# Fitting a nanobody to a UBC core domain

A tryptophan lies in a helical stretch of our target, a UBC core domain-containing protein, with a proline beside it and a glutamate on a nearby loop. Here we compare a series of nanobody variants at this site.

Target sequence: MASIPARAVNLGRQMAAIKAVIPGVQAAVRGGELVCTFTLQPTTASRNYTVRIVYRHRRRPRVTITDPPLALHPNATALPHVYPDGDLCLYLPGEWNEHMFLSNTILPWTSAWLLHYELWLVLGRWTGSGDDHVVPPPASRIR

Starting nanobody: QLQLVESGGGLVQAGGSMRLSCAASGTSVIYWMGWHRQAPGKQRELVAKILPRVTLYDDSVKGRFTISRDNTKNTVYLQMNSLKVEDTAVYYCAASSLVNGEFNYWGQGTQVTVSS

Modelled complex:
């Protein structure tokens, strides 16, 4: 018998939780899709990044940096830890599910990713979990 | 609202070890947690801070201090090894409910005294 899953956090609750922790976030739910845009500075020494989160039920949250364009380390041909479409690869399969709040997971994971990215620009190696490799997409249908 | 309570401070000999703990309670989402210290006559300075998947240390404590966090207890720890007299300070737990890492909640502090 399949277990009855805990209730998924609906898009309105996701949006409300993000608004509570990011003053000035641009967030809206349209046609079953939550879109959030905000500025993130991972540390006081970091750049400001414009982050965009797009999320709908039964799809992984998609996170992109819309400004600035992300630079490459001189010896690299591609950004580490991104999906082929360029959205950030923030977690391994099974680490996120729709019963979790984006504000408790995706937000801090994005901040951590940006900090590791800044270190990678200097060092040429990724200092976060999992070495320099592309994490496979979660159960989403990406091609 | 978030309330932070430090414990574990006290007197220790130079070369010794000590572990600080800070329990967070309240309804706010917690992003960064960290430790700052203030020695007599000096400005408060960052010692270490932690976010899921990131730890950062002041250069003066790298290799001697380790920050860790138990998310199930909302508790942050600072393991301090190879203590020096210059580590003597009041140690403050801090937390950020803001994703940008600005600390906006502070504990009352715990005294750490390293004797020679």
């Amino acid at each position: 018998m399949a277990s009855i899953p805990a209730r998924a956090v609906n898009l309105g609750r996701q949006m409300a939780a993000i608004k509570a922790v990011i003053p000035g976030v641009q967030a809206a739910v349209r046609g079953g899709e939550l879109v959030c845009t905000f500025t993130l500075q991972p540390t006081t020494a970091s750049r400001n990044y414009t982050v965009r989160i797009v999320y709908r039920h039964r799809r992984r949250p998609r996170v992109t940096i819309t400004d600035p364009p992300l630079a490459l380390h001189p010896n690299a041909t591609a950004l580490p830890h991104v999906y082929p479409d360029g959205d950030l690869c923030l977690y391994l399969p099974g680490e996120w599910n729709e019963h979790m709040f984006l504000s408790n997971t995706i937000l801090p994971w994005t901040s951590a990713w940006l900090l590791h990215y800044e270190l990678w620009l200097v060092l040429g190696r990724w200092t976060g979990s999992g070495d320099d490799h592309v994490v496979p997409p979660p159960a989403s249908r990406i091609r | 609202q978030l309330q932070l309570v430090e414990s574990g401070g006290g007197l220790v000999q130079a070369g010794g070890s000590m572990r600080l703990s800070c329990a967070a309670s309240g309804t706010s989402v917690i992003y960064w947690m960290g430790w700052h210290r203030q020695a007599p006559g000096k400005q408060r300075e960052l010692v270490a801070k932690i976010l899921p998947r990131v730890t950062l240390y002041d250069d003066s404590v790298k290799g001697r201090f380790t920050i860790s966090r138990d998310n199930t207890k909302n508790t942050v720890y600072l393991q301090m090894n190879s203590l020096k007299v210059e580590d003597t300070a009041v140690y403050y737990c801090a937390a950020s409910s803001l994703v940008n890492g600005e600390f906006n909640y502070w504990g009352q502090g715990t005294q750490v005294t390293v004797s020679s």

Every structure and every effect on binding described here comes from computation, not experiment. Numbering runs sequentially along each chain, without an antibody scheme.

The nanobody starts with its first binding loop, CDR1, against target V21, S103 and P108. CDR2 follows the helical surface from P108 to H116, and CDR3 meets I22 and L40. Each candidate makes one mutation in the reference, the best design so far.

## CDR2 beside the target's tryptophan

Is R to K at position 53 favourable for binding? The prediction is strongly favourable. Both side chains form a salt bridge with target E95 and lie against W109, while their backbone hydrogen-bonds to H116. Lysine gives up arginine's hydrogen bond to the target L90 backbone but gains contact with Y91, so its slimmer tip may fit better among the aromatic rings. This candidate becomes the reference.

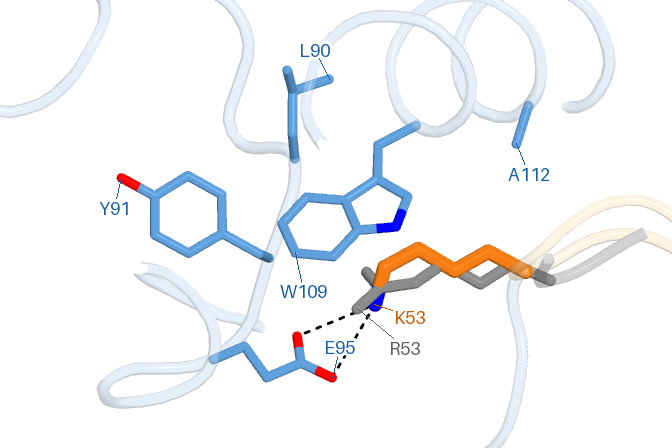
R to K at position 53 near target Y91, E95 and W109, with the old side chain gray, the new one orange and target residues blue. Dashes in these pictures mark polar contacts in a single prediction; the description keeps to bonds found in a majority of the models.

## CDR1 and CDR2 on the helical surface

Does Y to H at position 31 enhance affinity, reduce it or leave it alone? It reduces predicted affinity. The CDR1 tyrosine touches target V21 and P108 and hydrogen-bonds to the S103 backbone. Histidine, perhaps too short to span them, keeps only P108. The pose shifts, and binder L51 loses its own contact with that proline.

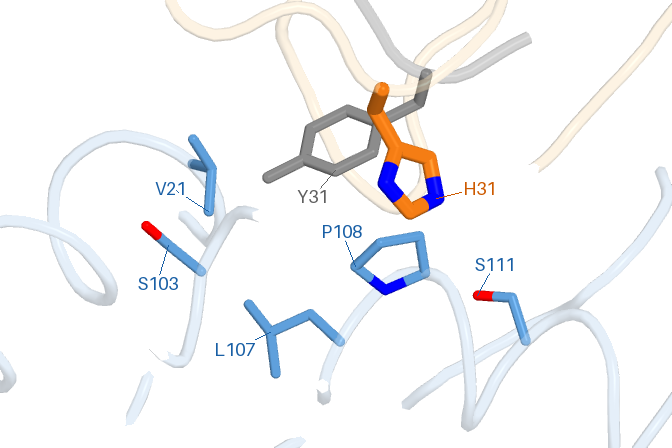
Y to H at position 31, with target V21, S103 and P108.

Does L to R at position 51 make a better binder? No, it is predicted to make a far poorer one. This CDR2 leucine rests against target P108, S111 and A112, whereas the arginine candidate cannot be placed reliably. A long, charged side chain probably has trouble fitting this mostly nonpolar patch.

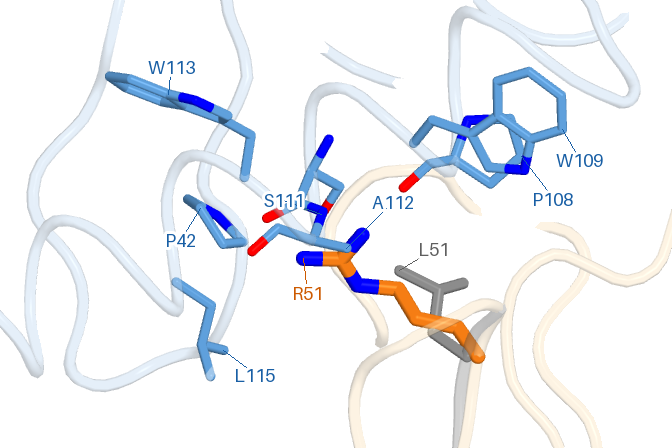
L to R at position 51, overlaid on the reference pose near target P108, S111 and A112.

With L to Y at position 56, would the nanobody hold on more firmly? No, the modelled hold is much weaker. Leucine at this CDR2 position meets target L115, and tyrosine leaves the binding arrangement uncertain. Its larger ring may crowd the interface, though there are no dependable new contacts to check.

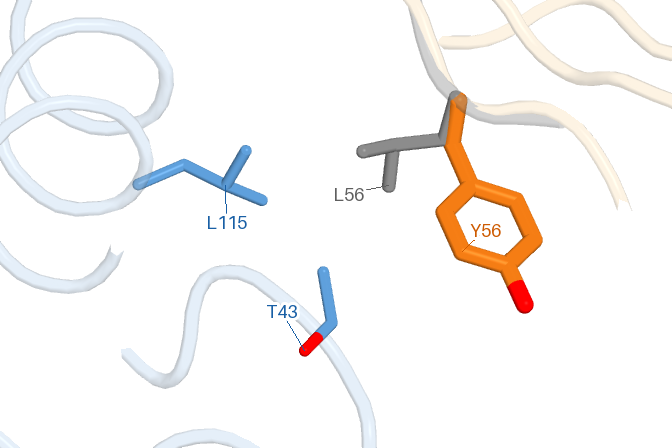
L to Y at position 56, overlaid on the reference pose near target T43 and L115.

Is Y to D at position 31 favourable or unfavourable? It is computed to be highly unfavourable, and no trustworthy pose emerges. Aspartate probably cannot cover target V21 and P108 or reach the S103 backbone as tyrosine does, and it brings a charge to a greasy surface.

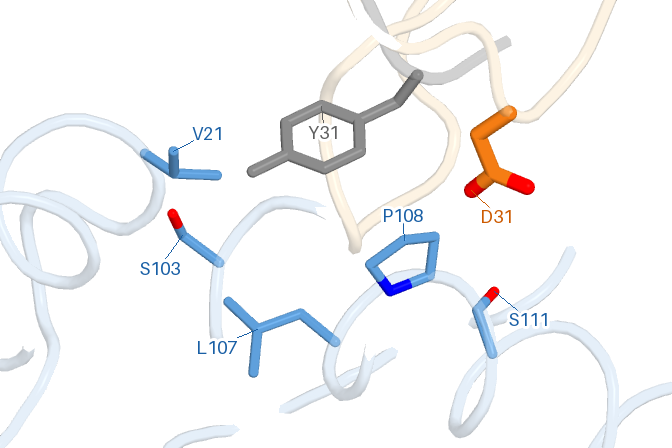
Y to D at position 31, with target V21, S103 and P108.

## CDR3 at the target's strand

How does N to E at position 100 affect affinity? Predicted affinity falls. The asparagine sits against target L40, while glutamate only grazes T39, L40 and Q41 in a shifted pose. The longer, charged side chain may prefer water to this surface.

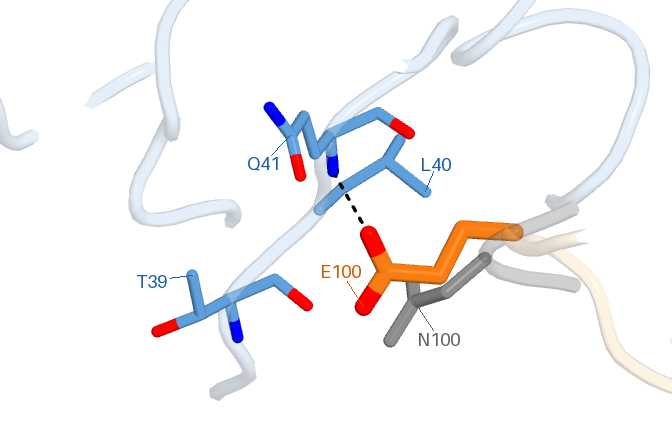
N to E at position 100, with target T39, L40 and Q41.

## The patches around target L115 and V21

Is the candidate with V to I at position 54 a better binder than the reference? Yes, it is predicted to be better. Both CDR2 residues touch target A112, L115 and H116, but isoleucine's extra carbon may fill the space more fully. As the pose adjusts, binder W32 reaches target L115 and binder L51 leaves target A112. I54 joins K53 in the reference.

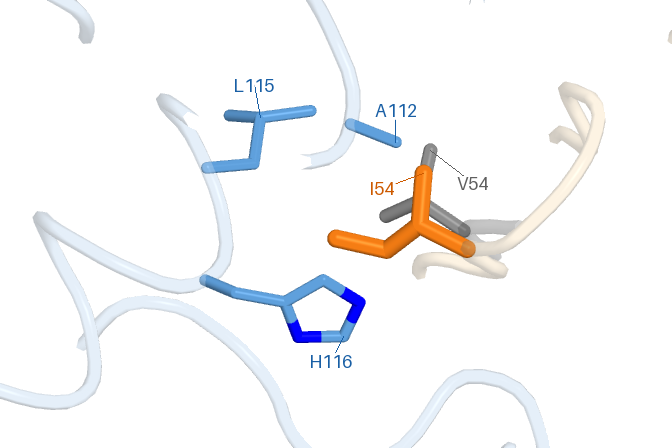
V to I at position 54, with target A112, L115 and H116.

Would Y to L at position 31 give a firmer grip? No, the expected grip is far weaker. Tyrosine touches target V21, S103 and P108 in this reference, but the leucine candidate finds no convincing placement. Leucine has neither a flat ring nor a hydroxyl to offer the S103 backbone, which suggests that being hydrophobic is not enough.

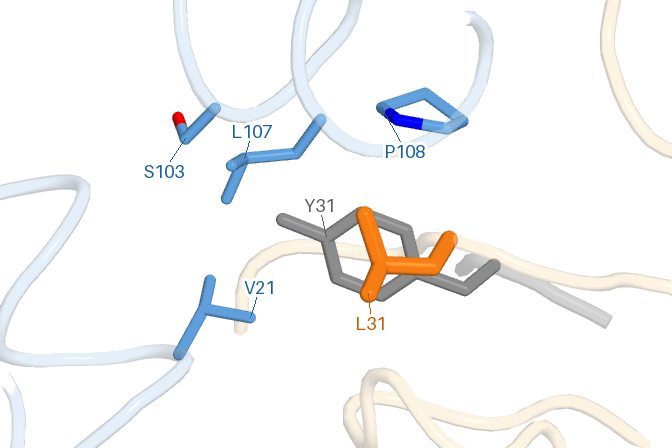
Y to L at position 31, with target V21, S103 and P108.

Does I to R at position 54 favour binding? No, the prediction is strongly unfavourable. Isoleucine nestles among target A112, L115 and H116, and with arginine the pose becomes unreliable. Extra length and the cost of burying a charge are plausible causes.

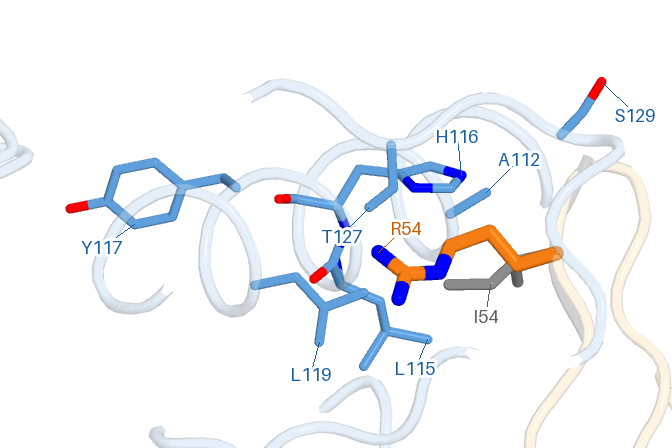
I to R at position 54, overlaid on the reference pose near target A112, L115 and H116.

Is I to A at position 54 affinity-enhancing, reducing or neutral? It is modelled as affinity-reducing. Alanine keeps target A112 but falls short of L115 and H116. Binder W32 also loses target L115, and binder L51 loses target P108, so bulk here seems to help seat other residues.

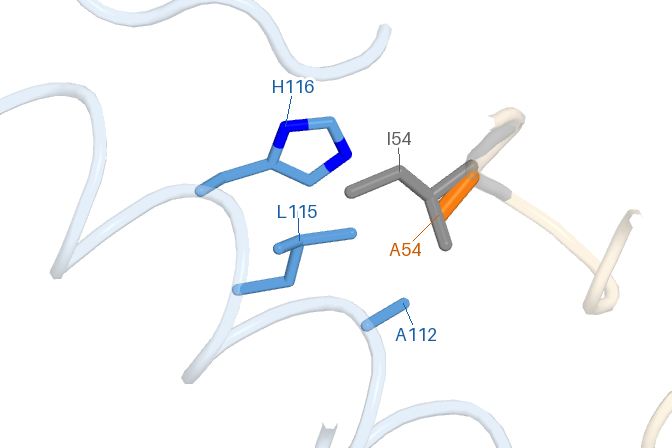
I to A at position 54, with target A112, L115 and H116.

## CDR3 between strand and helix

Does V to L at position 99 give a better binder? Yes, predicted binding improves. Valine touches target I22 and L40. Leucine keeps L40 and trades I22 for L107 and P108, while its backbone hydrogen-bonds to S111.

The pose shifts, restoring the contact between binder L51 and target A112. Binder Y31 stops leaning on target S103 but keeps its hydrogen bond, and binder N100 loses both target L40 and a hydrogen bond to the T39 backbone. Reaching the helix apparently outweighs these losses, and L99 enters the reference.

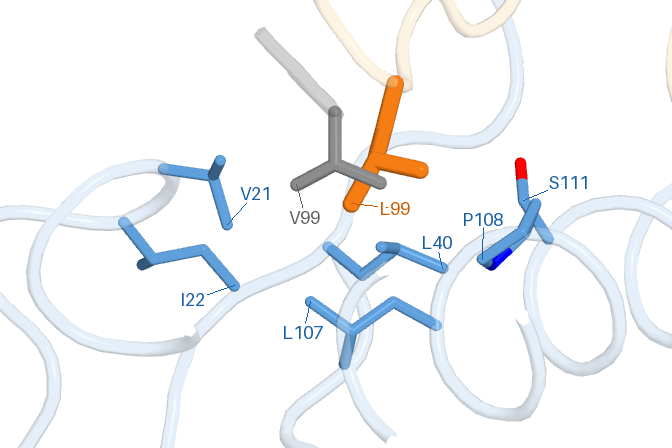
V to L at position 99, with target I22, L40, L107, P108 and S111.

## The flank of CDR2

Would Y to R at position 57 tighten the hold? No, the predicted hold is about the same. Tyrosine has no consistent target partner, while arginine makes a backbone-to-backbone hydrogen bond with target V135. That bond does not use the new side chain and brings no evident benefit, so the reference keeps Y57.

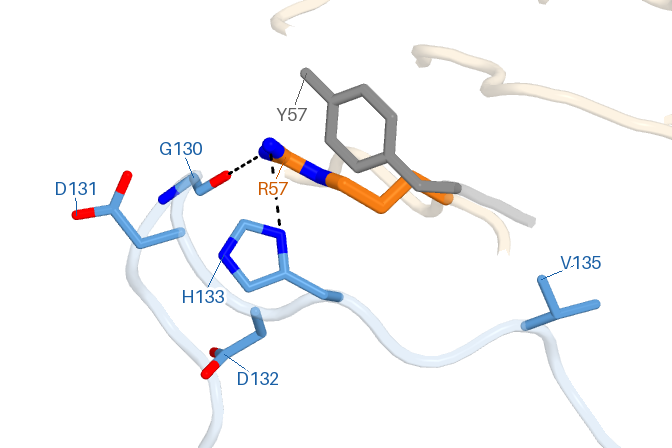
Y to R at position 57, with target D131, D132, H133 and V135.

## CDR1 around target V21

Is V to I at position 29 favourable or unfavourable? Neither, as the prediction looks neutral. Isoleucine keeps valine's contact with target V21 and adds N104, while binder L46 picks up target I142. Added contacts need not mean added strength, and V29 stays.

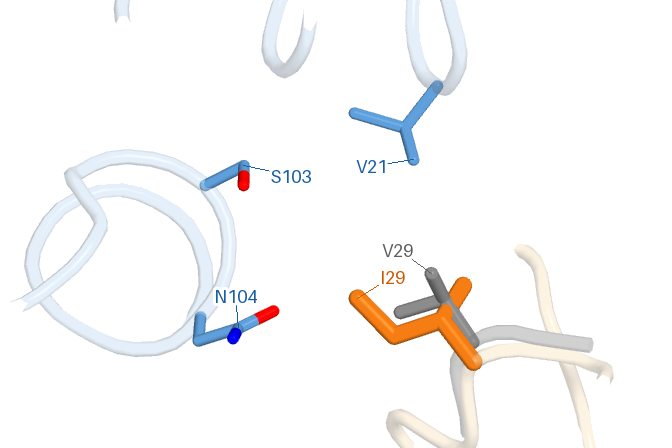
V to I at position 29, with target V21, S103 and N104.

What does Y to I at position 31 do to affinity? Computed affinity drops sharply. Isoleucine retains target V21 but loses P108 and the S103 hydrogen bond, probably for lack of reach. Binder W32 also leaves target L115, and new contacts from binder L99 to target I22 and F38 do not compensate.

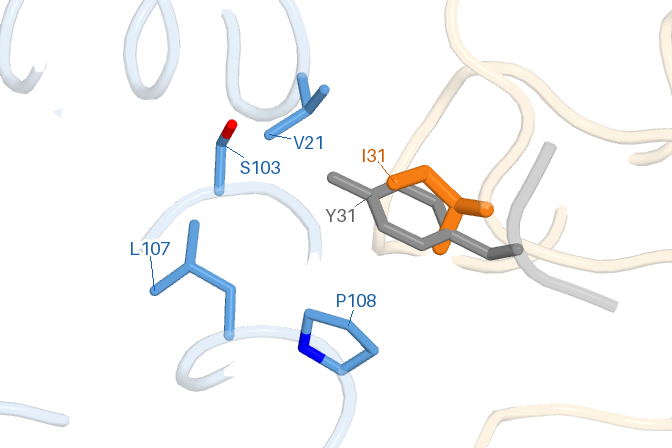
Y to I at position 31, with target V21, S103 and P108.

With L99 now in the nanobody, does Y to L at position 31 make a better binder? No, it is again predicted to be far poorer. Leucine touches target V21 and N104, without tyrosine's P108 contact or S103 hydrogen bond. In the shifted pose, binder L98 meets target P23, and binder L99 touches target I22 and forms a backbone hydrogen bond with V21. Binder V29, meanwhile, loses target V21.

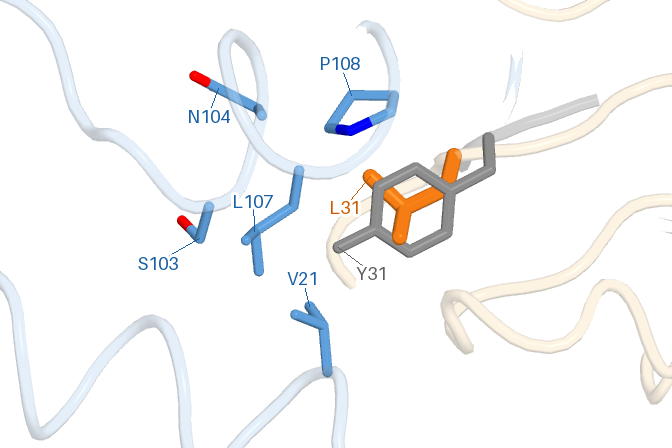
Y to L at position 31, with target V21, S103, N104 and P108.

## From the CDR2 flank across to CDR1

Would the nanobody hold more firmly with Y to T at position 57? No, it is expected to hold about as firmly as before. Neither residue makes lasting contact with the target, which fits the tolerance for arginine here. The reference is unchanged.

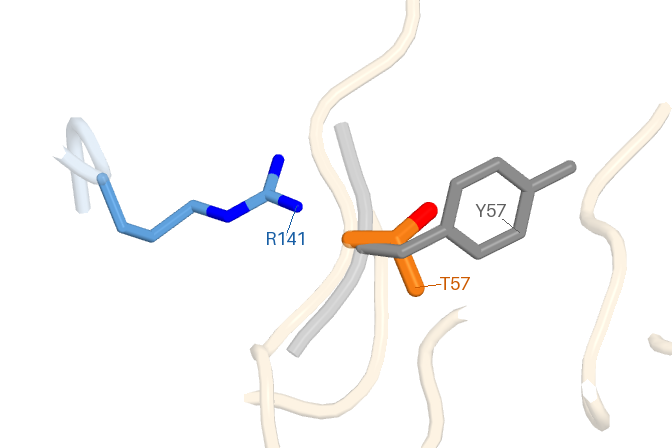
Y to T at position 57, with target R141.

Is Y to M at position 31 favourable for binding? No, it is predicted to be unfavourable. Flexible methionine keeps target V21 and P108, and binder L99 gains target I22, but the S103 hydrogen bond is gone. Methionine and histidine both retain P108 and cost less than the other replacements, suggesting that this contact softens the loss.

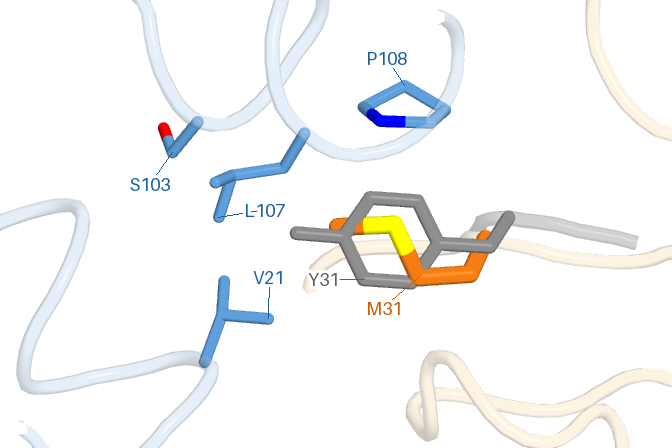
Y to M at position 31, with target V21, S103 and P108.

## The whole interface

The best design combines R to K at position 53, V to I at position 54 and V to L at position 99. It ranks far above the start in predicted binding, and its interface is modelled with confidence.

Final nanobody: QLQLVESGGGLVQAGGSMRLSCAASGTSVIYWMGWHRQAPGKQRELVAKILPKITLYDDSVKGRFTISRDNTKNTVYLQMNSLKVEDTAVYYCAASSLLNGEFNYWGQGTQVTVSS

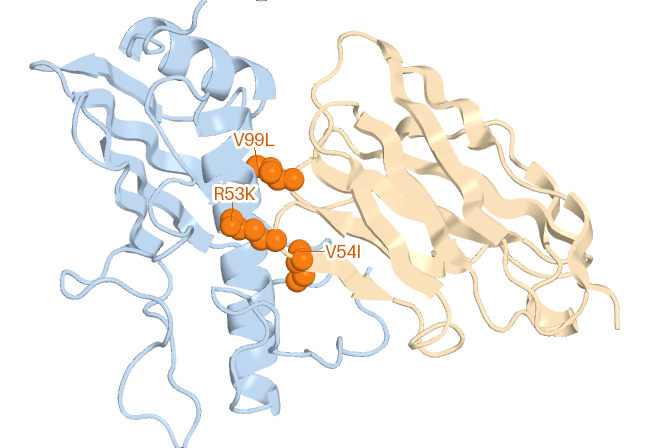
The final complex, with the target pale blue, the binder pale orange and the mutated side chains K53, I54 and L99 as orange spheres.

The predictions favour a binder that covers the target's helical surface with well-sized hydrophobic side chains. That means leucine at position 51 over target P108, S111 and A112, isoleucine at 54 against A112, L115 and H116, and leucine at 99 linking L40 to L107 and P108. Positive charge suits position 53, where lysine meets target Y91 and W109 and pairs with E95. At position 31, tyrosine beats every alternative tried, probably because it covers target V21 and P108 while hydrogen-bonding to the S103 backbone.

The same predictions argue against arginine at binder positions 51 and 54, alanine at 54, tyrosine at 56 and glutamate at 100. Positions 29 and 57 accept the mutations tried with little computed effect.